Mutations in an antibody Fv directed at a VapC family toxin

The starting design was an antibody Fv modelled against a VapC family toxin from a type II toxin-antitoxin system of Nevskiaceae.

Target: MSVRYLLDTHVAVWAAVGDPRLKKGTRKRLLDPANTLFLSAVSLQEIAIKFAQPNRGDPLPFSATEALRIFTEMGCAFVDIRPVHAAGVEDLPALHADPFDRLLLAQARCEGLTLLTADTKLLAYGHGVIAA

Starting design: VH: EVQLVESGGSVVQPGRALRLSCAASGITSGIYQEYWVRQAPGKGLEWLGVIFSLSGSTYYADSVKGRFTISRDNSKNTLYLQMNSLRIEDTAVYYCAKMEFDVNILLFTSSVWGQGTTVTVSS VL: QSVLTQPRSVSGSPGQSVTISCTGTSSDDDDFNYVSWYQQHPGKAPKFMIYDDTKRASGVPDRFSGSKSGNTASLIISGLQAEDEADYYCSSLASTTKLVFGGGTQLTVL

Predicted structure:
Amino acid sequence: MSVRYLLDTHVAVWAAVGDPRLKKGTRKRLLDPANTLFLSAVSLQEIAIKFAQPNRGDPLPFSATEALRIFTEMGCAFVDIRPVHAAGVEDLPALHADPFDRLLLAQARCEGLTLLTADTKLLAYGHGVIAA
Amino acid sequence: EVQLVESGGSVVQPGRALRLSCAASGITSGIYQEYWVRQAPGKGLEWLGVIFSLSGSTYYADSVKGRFTISRDNSKNTLYLQMNSLRIEDTAVYYCAKMEFDVNILLFTSSVWGQGTTVTVSS
Amino acid sequence: QSVLTQPRSVSGSPGQSVTISCTGTSSDDDDFNYVSWYQQHPGKAPKFMIYDDTKRASGVPDRFSGSKSGNTASLIISGLQAEDEADYYCSSLASTTKLVFGGGTQLTVL
């Protein structure tokens, strides 16, 4: 059974650079040819914003332009930001405050994708959210 | 074929600084990480830290954090280890290593090591 | 910081098989993952042998193999040869971006 995964930003970054925080089970799911990997334009914007912040406690390893190249090489398909995605955020219960993650979840629900995340707050939404 | 050559090892007094170099020859494109490892006389291998090729982000072992800094000069294809406030226990052979990342399997699949340069810290 | 425990020494005769163990310390949140094995001859740099627990690095003879079960990884060397006499180190990724090495195992071929 194939799964259409939308990667949260951290999972995508970890996969792209071989970060040890990516669990072996998650890596196997990402490499399974039956599955399709999606990355949101929201995640590229998040990377661009956070890469520009040089004094972060957890610095990003690459710019958004570099990330786009790497995600393309990984075989990711991209999800554009649409008005229905942005509006859909208002339907989410107030379980998580991060606007990037809330938009990712709204996109996943609108597009019938499974959000793959390590964030326990996102897992609390239940349907369509799978632990990385 | 990539080859790594360390240099800059010498005999220094405690409290002094020393900079090691790791010059790479051959093709070094792509996604990779480079790290330093040391081996004290008669002891095992100790990982010291890493630099990532794309971002330049660095991470360090607790034993050297705050005293050692890893950097890279891409124009010279050279990795550096700046060692400050040297201690007698820093006496070791210092190796550099490079691991290349394969995005098709999401793993580092090759590792090339230099032959090492010796640092001796004694009063 | 995770500690990787290896036996100090192992021995075997030419043509036999030996196993070198590497035991990790784990917590509920820490996995023993991404085990690599290195071979080091006296006075030489380490040579990359096994990665991702079981995968052989390029150019490594197939008599070298790796396995992992629970918190124990193993390097298995079959058909021992004189040139296999060396020190062997395991390494693993900690729960952070940090790598750790085991204490090393001296293999003697008698």

Structures and outcomes alike were predicted in silico, and no binding was measured. Heavy- and light-chain residues carry the prefixes H: and L:, target residues carry none, and numbering is sequential along each chain.

CDR-H3 lay across a largely hydrophobic surface, with H:F101 on A16, V17 and G18, H:V103 on E73 and M74, and H:L106 among A15, R27, L30, L31 and M74. CDR-H2 reached P61, F62 and I70. In the light chain, L:Y34 and L:L93 rested on P20, while L:D52 formed salt bridges with K24 and R27, and L:D53 with K24. Each step was compared with the template, the best design up to that point.

Step 1. H:V103L raised predicted affinity and became the template. The leucine, in CDR-H3, kept the valine's contacts with E73 and M74 and also reached I70 on the same helix, suggesting that a longer aliphatic side chain covered this surface better. Elsewhere, L:T96 gained a hydrogen bond to D19.

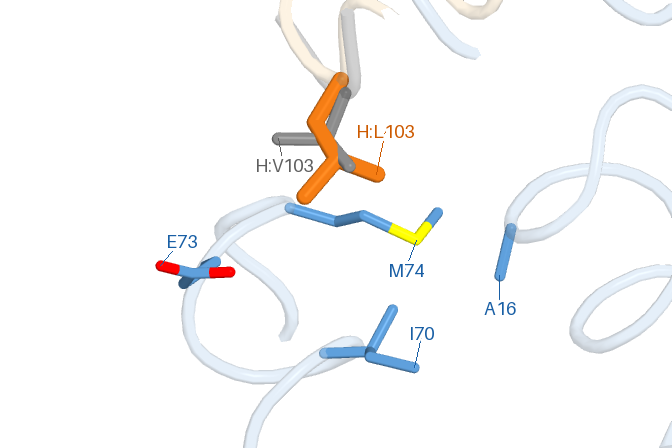
H:V103L near A16, I70, E73 and M74, with the old side chain in gray, the new one in orange and target residues in blue. Each close-up shows one of several predicted models, with close polar atoms joined by dashes; the text counts only contacts that most of the models share.

Step 2. H:I105N left predicted affinity essentially unchanged and was not adopted. Isoleucine and asparagine both only grazed R27 and L31, so this CDR-H3 side chain probably contributed little packing. A new hydrogen bond from the L:D52 backbone to K24 brought no evident benefit.

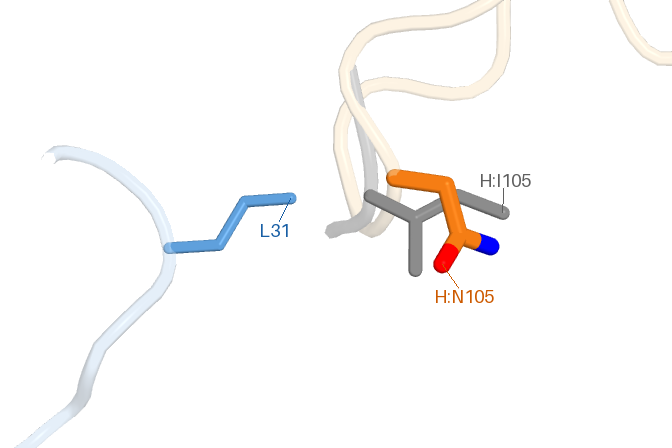
H:I105N beside L31.

Step 3. H:F101M + H:L106E ranked far lower and was discarded. In the template, H:F101 covered A16, V17 and G18, and H:L106 sat among A15, R27, L30 and L31. The variant could not be placed reliably, so its contacts were unknown. Losing an aromatic ring or putting a carboxylate among nonpolar groups could each have been costly, and the two effects were not separated.

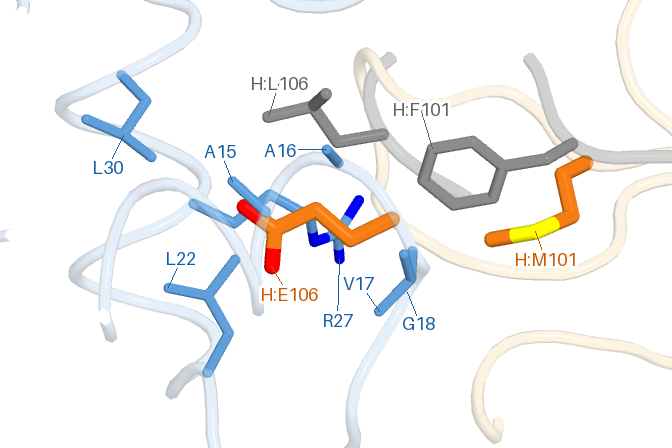
H:F101M + H:L106E, overlaid on the template's pose, with A15, A16, V17, G18, L22, R27 and L30.

Step 4. With H:F101P + H:L103I, predicted affinity fell sharply, and the template was retained. No dependable binding geometry emerged to replace the packing of H:F101 on A16 to G18 and of H:L103 on I70, E73 and M74. Proline removes the aromatic surface and constrains the backbone, while isoleucine branches closer to the backbone than leucine. Either might have disturbed CDR-H3.

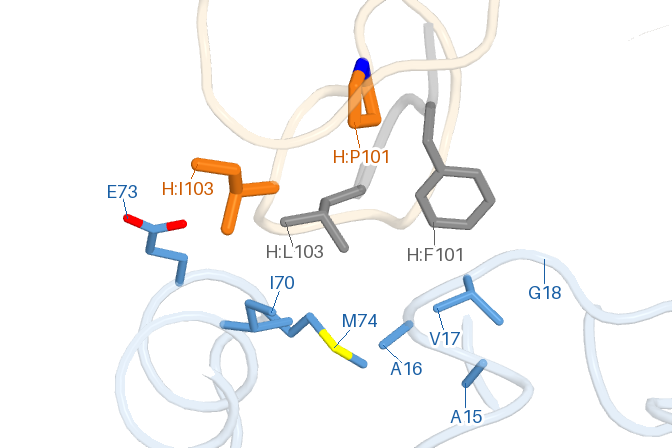
H:F101P + H:L103I with A15, A16, V17, G18, I70, E73 and M74.

Step 5. L:D53S ranked lower and was dropped. The CDR-L2 aspartate had formed a salt bridge with K24, whereas the short, neutral serine hardly reached it. New packing of L:Y34 against R27 apparently did not make up for the lost charge pair.

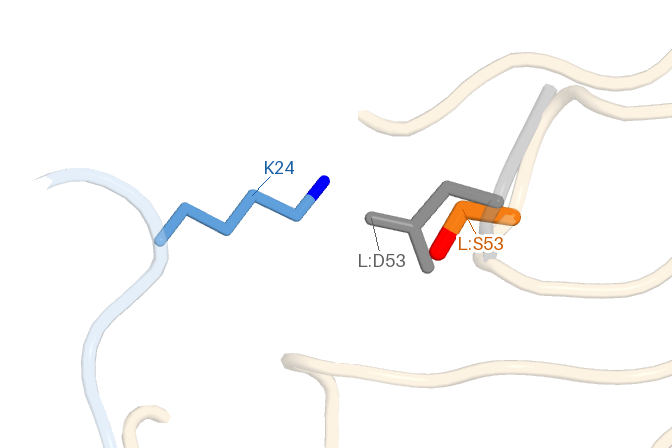
L:D53S beside K24.

Step 6. For H:L54E + H:I105N, predicted affinity was higher, and both mutations entered the template. In CDR-H2, the glutamate gave up the leucine's packing on F62 and I70 for marginal contact with F62, E66 and R69. The backbone of H:N105 now hydrogen-bonded to R27, and that of L:D52 to K24. Since H:I105N alone had been neutral, the gain probably came from H:L54E or from the combination. Attraction to R69 was plausible, but these sparse contacts did not establish a cause.

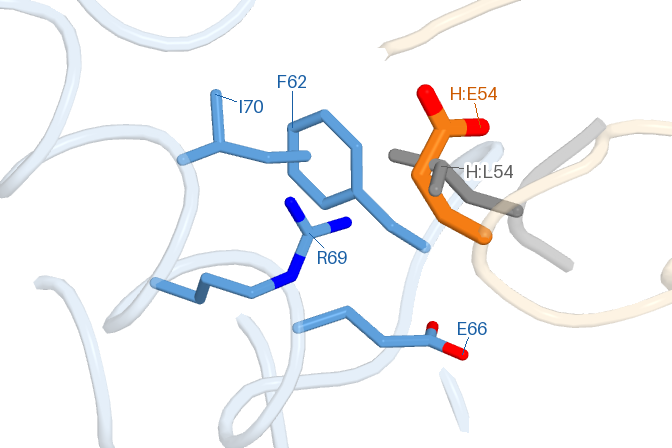
H:L54E with F62, E66, R69 and I70.

Step 7. L:N33S made no appreciable difference to the ranking and was not kept. In the template, this CDR-L1 asparagine lay against P20, while the smaller serine had no consistent partner on the target. The contact therefore seemed dispensable.

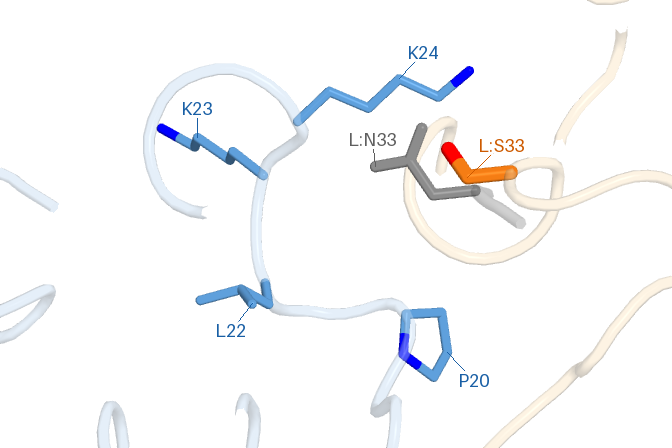
L:N33S near P20, L22, K23 and K24.

Step 8. Predicted affinity held steady with L:T96S, and the threonine stayed. In CDR-L3, threonine had hydrogen-bonded to D19 and R21 and packed against P61. Serine kept only the bond from its backbone to D19, but packed against V17 and D19. The two small hydroxyl residues appeared to offer different contacts of similar worth.

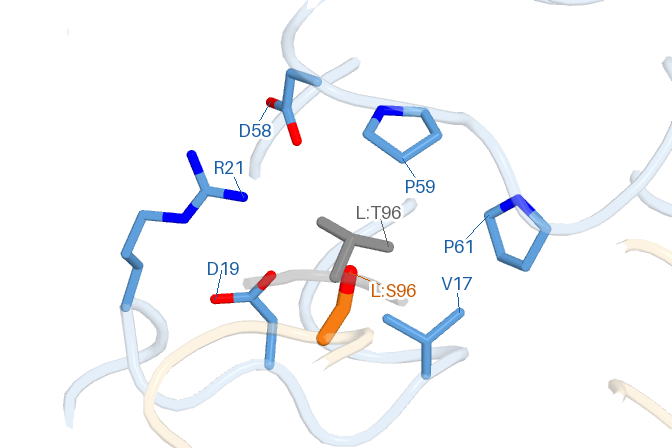
L:T96S with V17, D19, R21, D58, P59 and P61.

Step 9. L:D52R caused a large fall in predicted affinity and was rejected. The aspartate had paired with both K24 and R27, and with arginine the model found no convincing arrangement of the complex. The likely reason was that a bulky positive side chain, facing two basic residues, replaced attraction with repulsion.

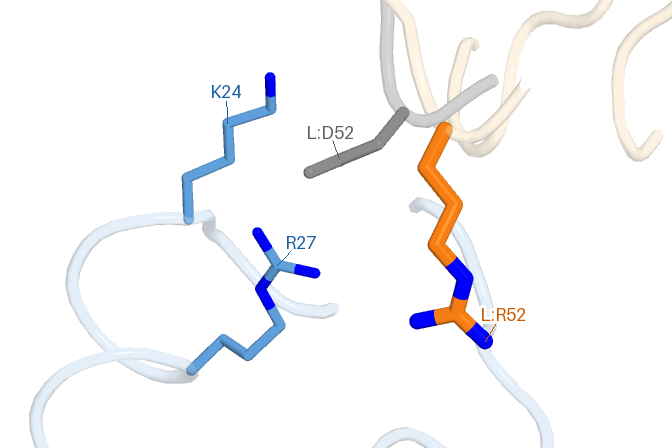
L:D52R, overlaid on the template's pose, with K24 and R27.

Step 10. L:D52E ranked below the template and was set aside. Glutamate preserved the salt bridge with R27 but lost both the salt bridge and the backbone hydrogen bond to K24. Negative charge alone thus seemed insufficient, with the shorter aspartate better placed to engage both partners.

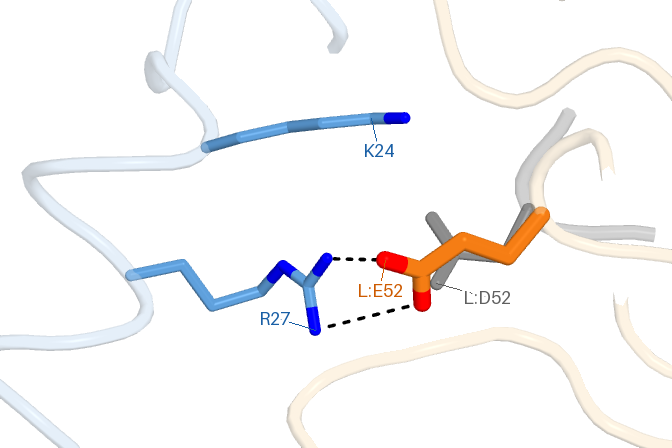
L:D52E with K24 and R27.

Step 11. Predicted affinity was much lower for H:S57Y + H:F108D, which was not carried forward. H:S57 in CDR-H2 had only brushed F51 and P61, as H:F108 in CDR-H3 had V17, and the variant's position on the target was uncertain. Such faint contacts did not explain the loss. The tyrosine may have fitted poorly, or the aspartate may have removed support for CDR-H3, but neither was tested alone.

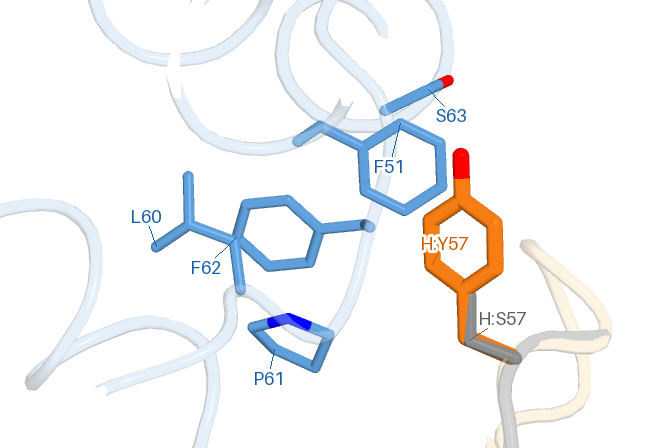
H:S57Y, overlaid on the template's pose, with F51, L60, P61, F62 and S63.

Step 12. H:N104A ranked level with the template, which remained in place. Both residues made only glancing contact with L31, suggesting that this CDR-H3 amide added little to the interface.

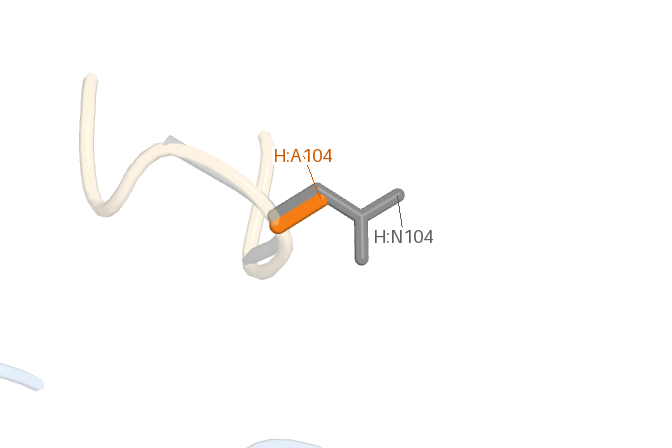
H:N104A, with no target residue close enough to be drawn.

Step 13. H:N104K + L:N33E lowered predicted affinity, and neither mutation was retained. The lysine, like the asparagine before it, scarcely met L31. The glutamate lost the packing on P20 and approached K24 without forming a salt bridge, and the L:D52 backbone bond to K24 disappeared. Both positions had tolerated small neutral residues, so added length or charge may have been responsible, though at which site was unresolved.

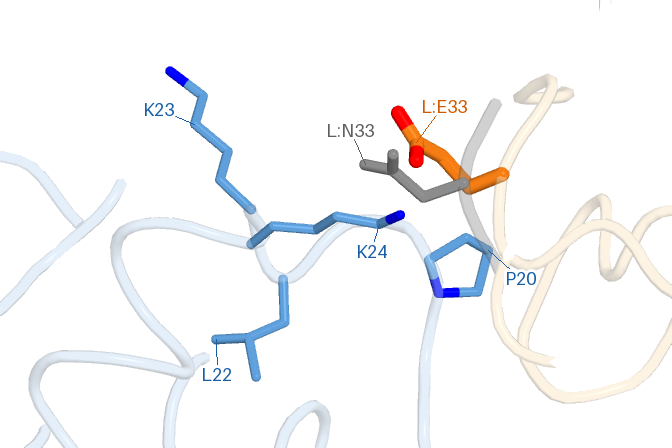
L:N33E near P20, L22, K23 and K24.

Step 14. Predicted affinity rose with H:S57R, and this variant became the template. Where serine had barely reached F51 and P61, arginine packed against F51 and hydrogen-bonded to its backbone. A long, flexible side chain ending in hydrogen-bond donors appeared to suit this part of the target. The gain came despite loss of the L:D52 backbone bond to K24.

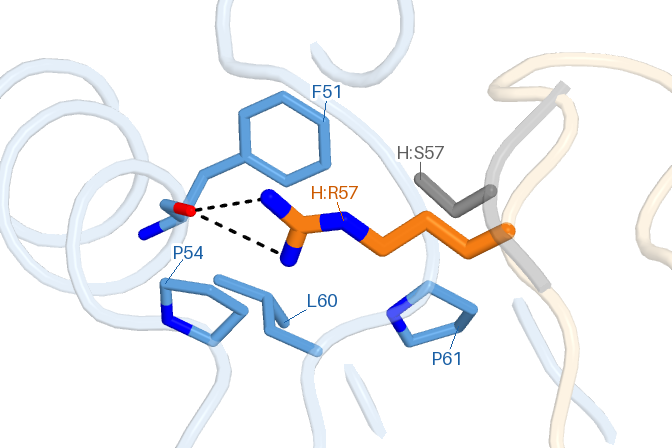
H:S57R with F51, P54, L60 and P61.

The best design overall carried H:L54E + H:S57R + H:V103L + H:I105N, with the light chain unchanged. It ranked far higher than the starting design, although its interface was predicted with only moderate confidence. In this model, H:E54 formed a salt bridge with R69 while lying close to the like-charged E66, and H:L103 packed on E73 and M74 but no longer on I70.

Final design: VH: EVQLVESGGSVVQPGRALRLSCAASGITSGIYQEYWVRQAPGKGLEWLGVIFSESGRTYYADSVKGRFTISRDNSKNTLYLQMNSLRIEDTAVYYCAKMEFDLNNLLFTSSVWGQGTTVTVSS VL: QSVLTQPRSVSGSPGQSVTISCTGTSSDDDDFNYVSWYQQHPGKAPKFMIYDDTKRASGVPDRFSGSKSGNTASLIISGLQAEDEADYYCSSLASTTKLVFGGGTQLTVL

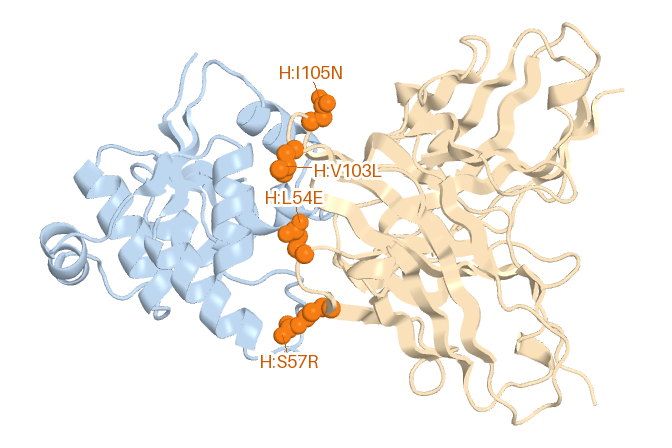
The whole final complex, with the target in pale blue, the binder in pale orange and side chains that differ from the start as orange spheres.

For this target, the predictions favored a hydrophobic CDR-H3 flanked by well-placed charges. Leucine was preferred to valine at H:103, against the helix bearing E73 and M74. H:F101 on A16 to G18 and H:L106 near L30 and L31 appeared worth keeping, although they were only mutated in pairs. The basic K24 and R27 patch favored aspartate at L:52 and L:53. In CDR-H2, arginine at H:57 was favored against F51, as was glutamate at H:54 near R69, though the latter was only tested together with H:I105N. H:104, H:105, L:33 and L:96 tolerated the neutral replacements tried. The predictions argued against reversing or lengthening the acidic side chain at L:52, neutralizing L:53, or adding charge at H:104 and L:33 together. The largest predicted losses came from L:D52R and from paired mutations that removed a CDR-H3 phenylalanine.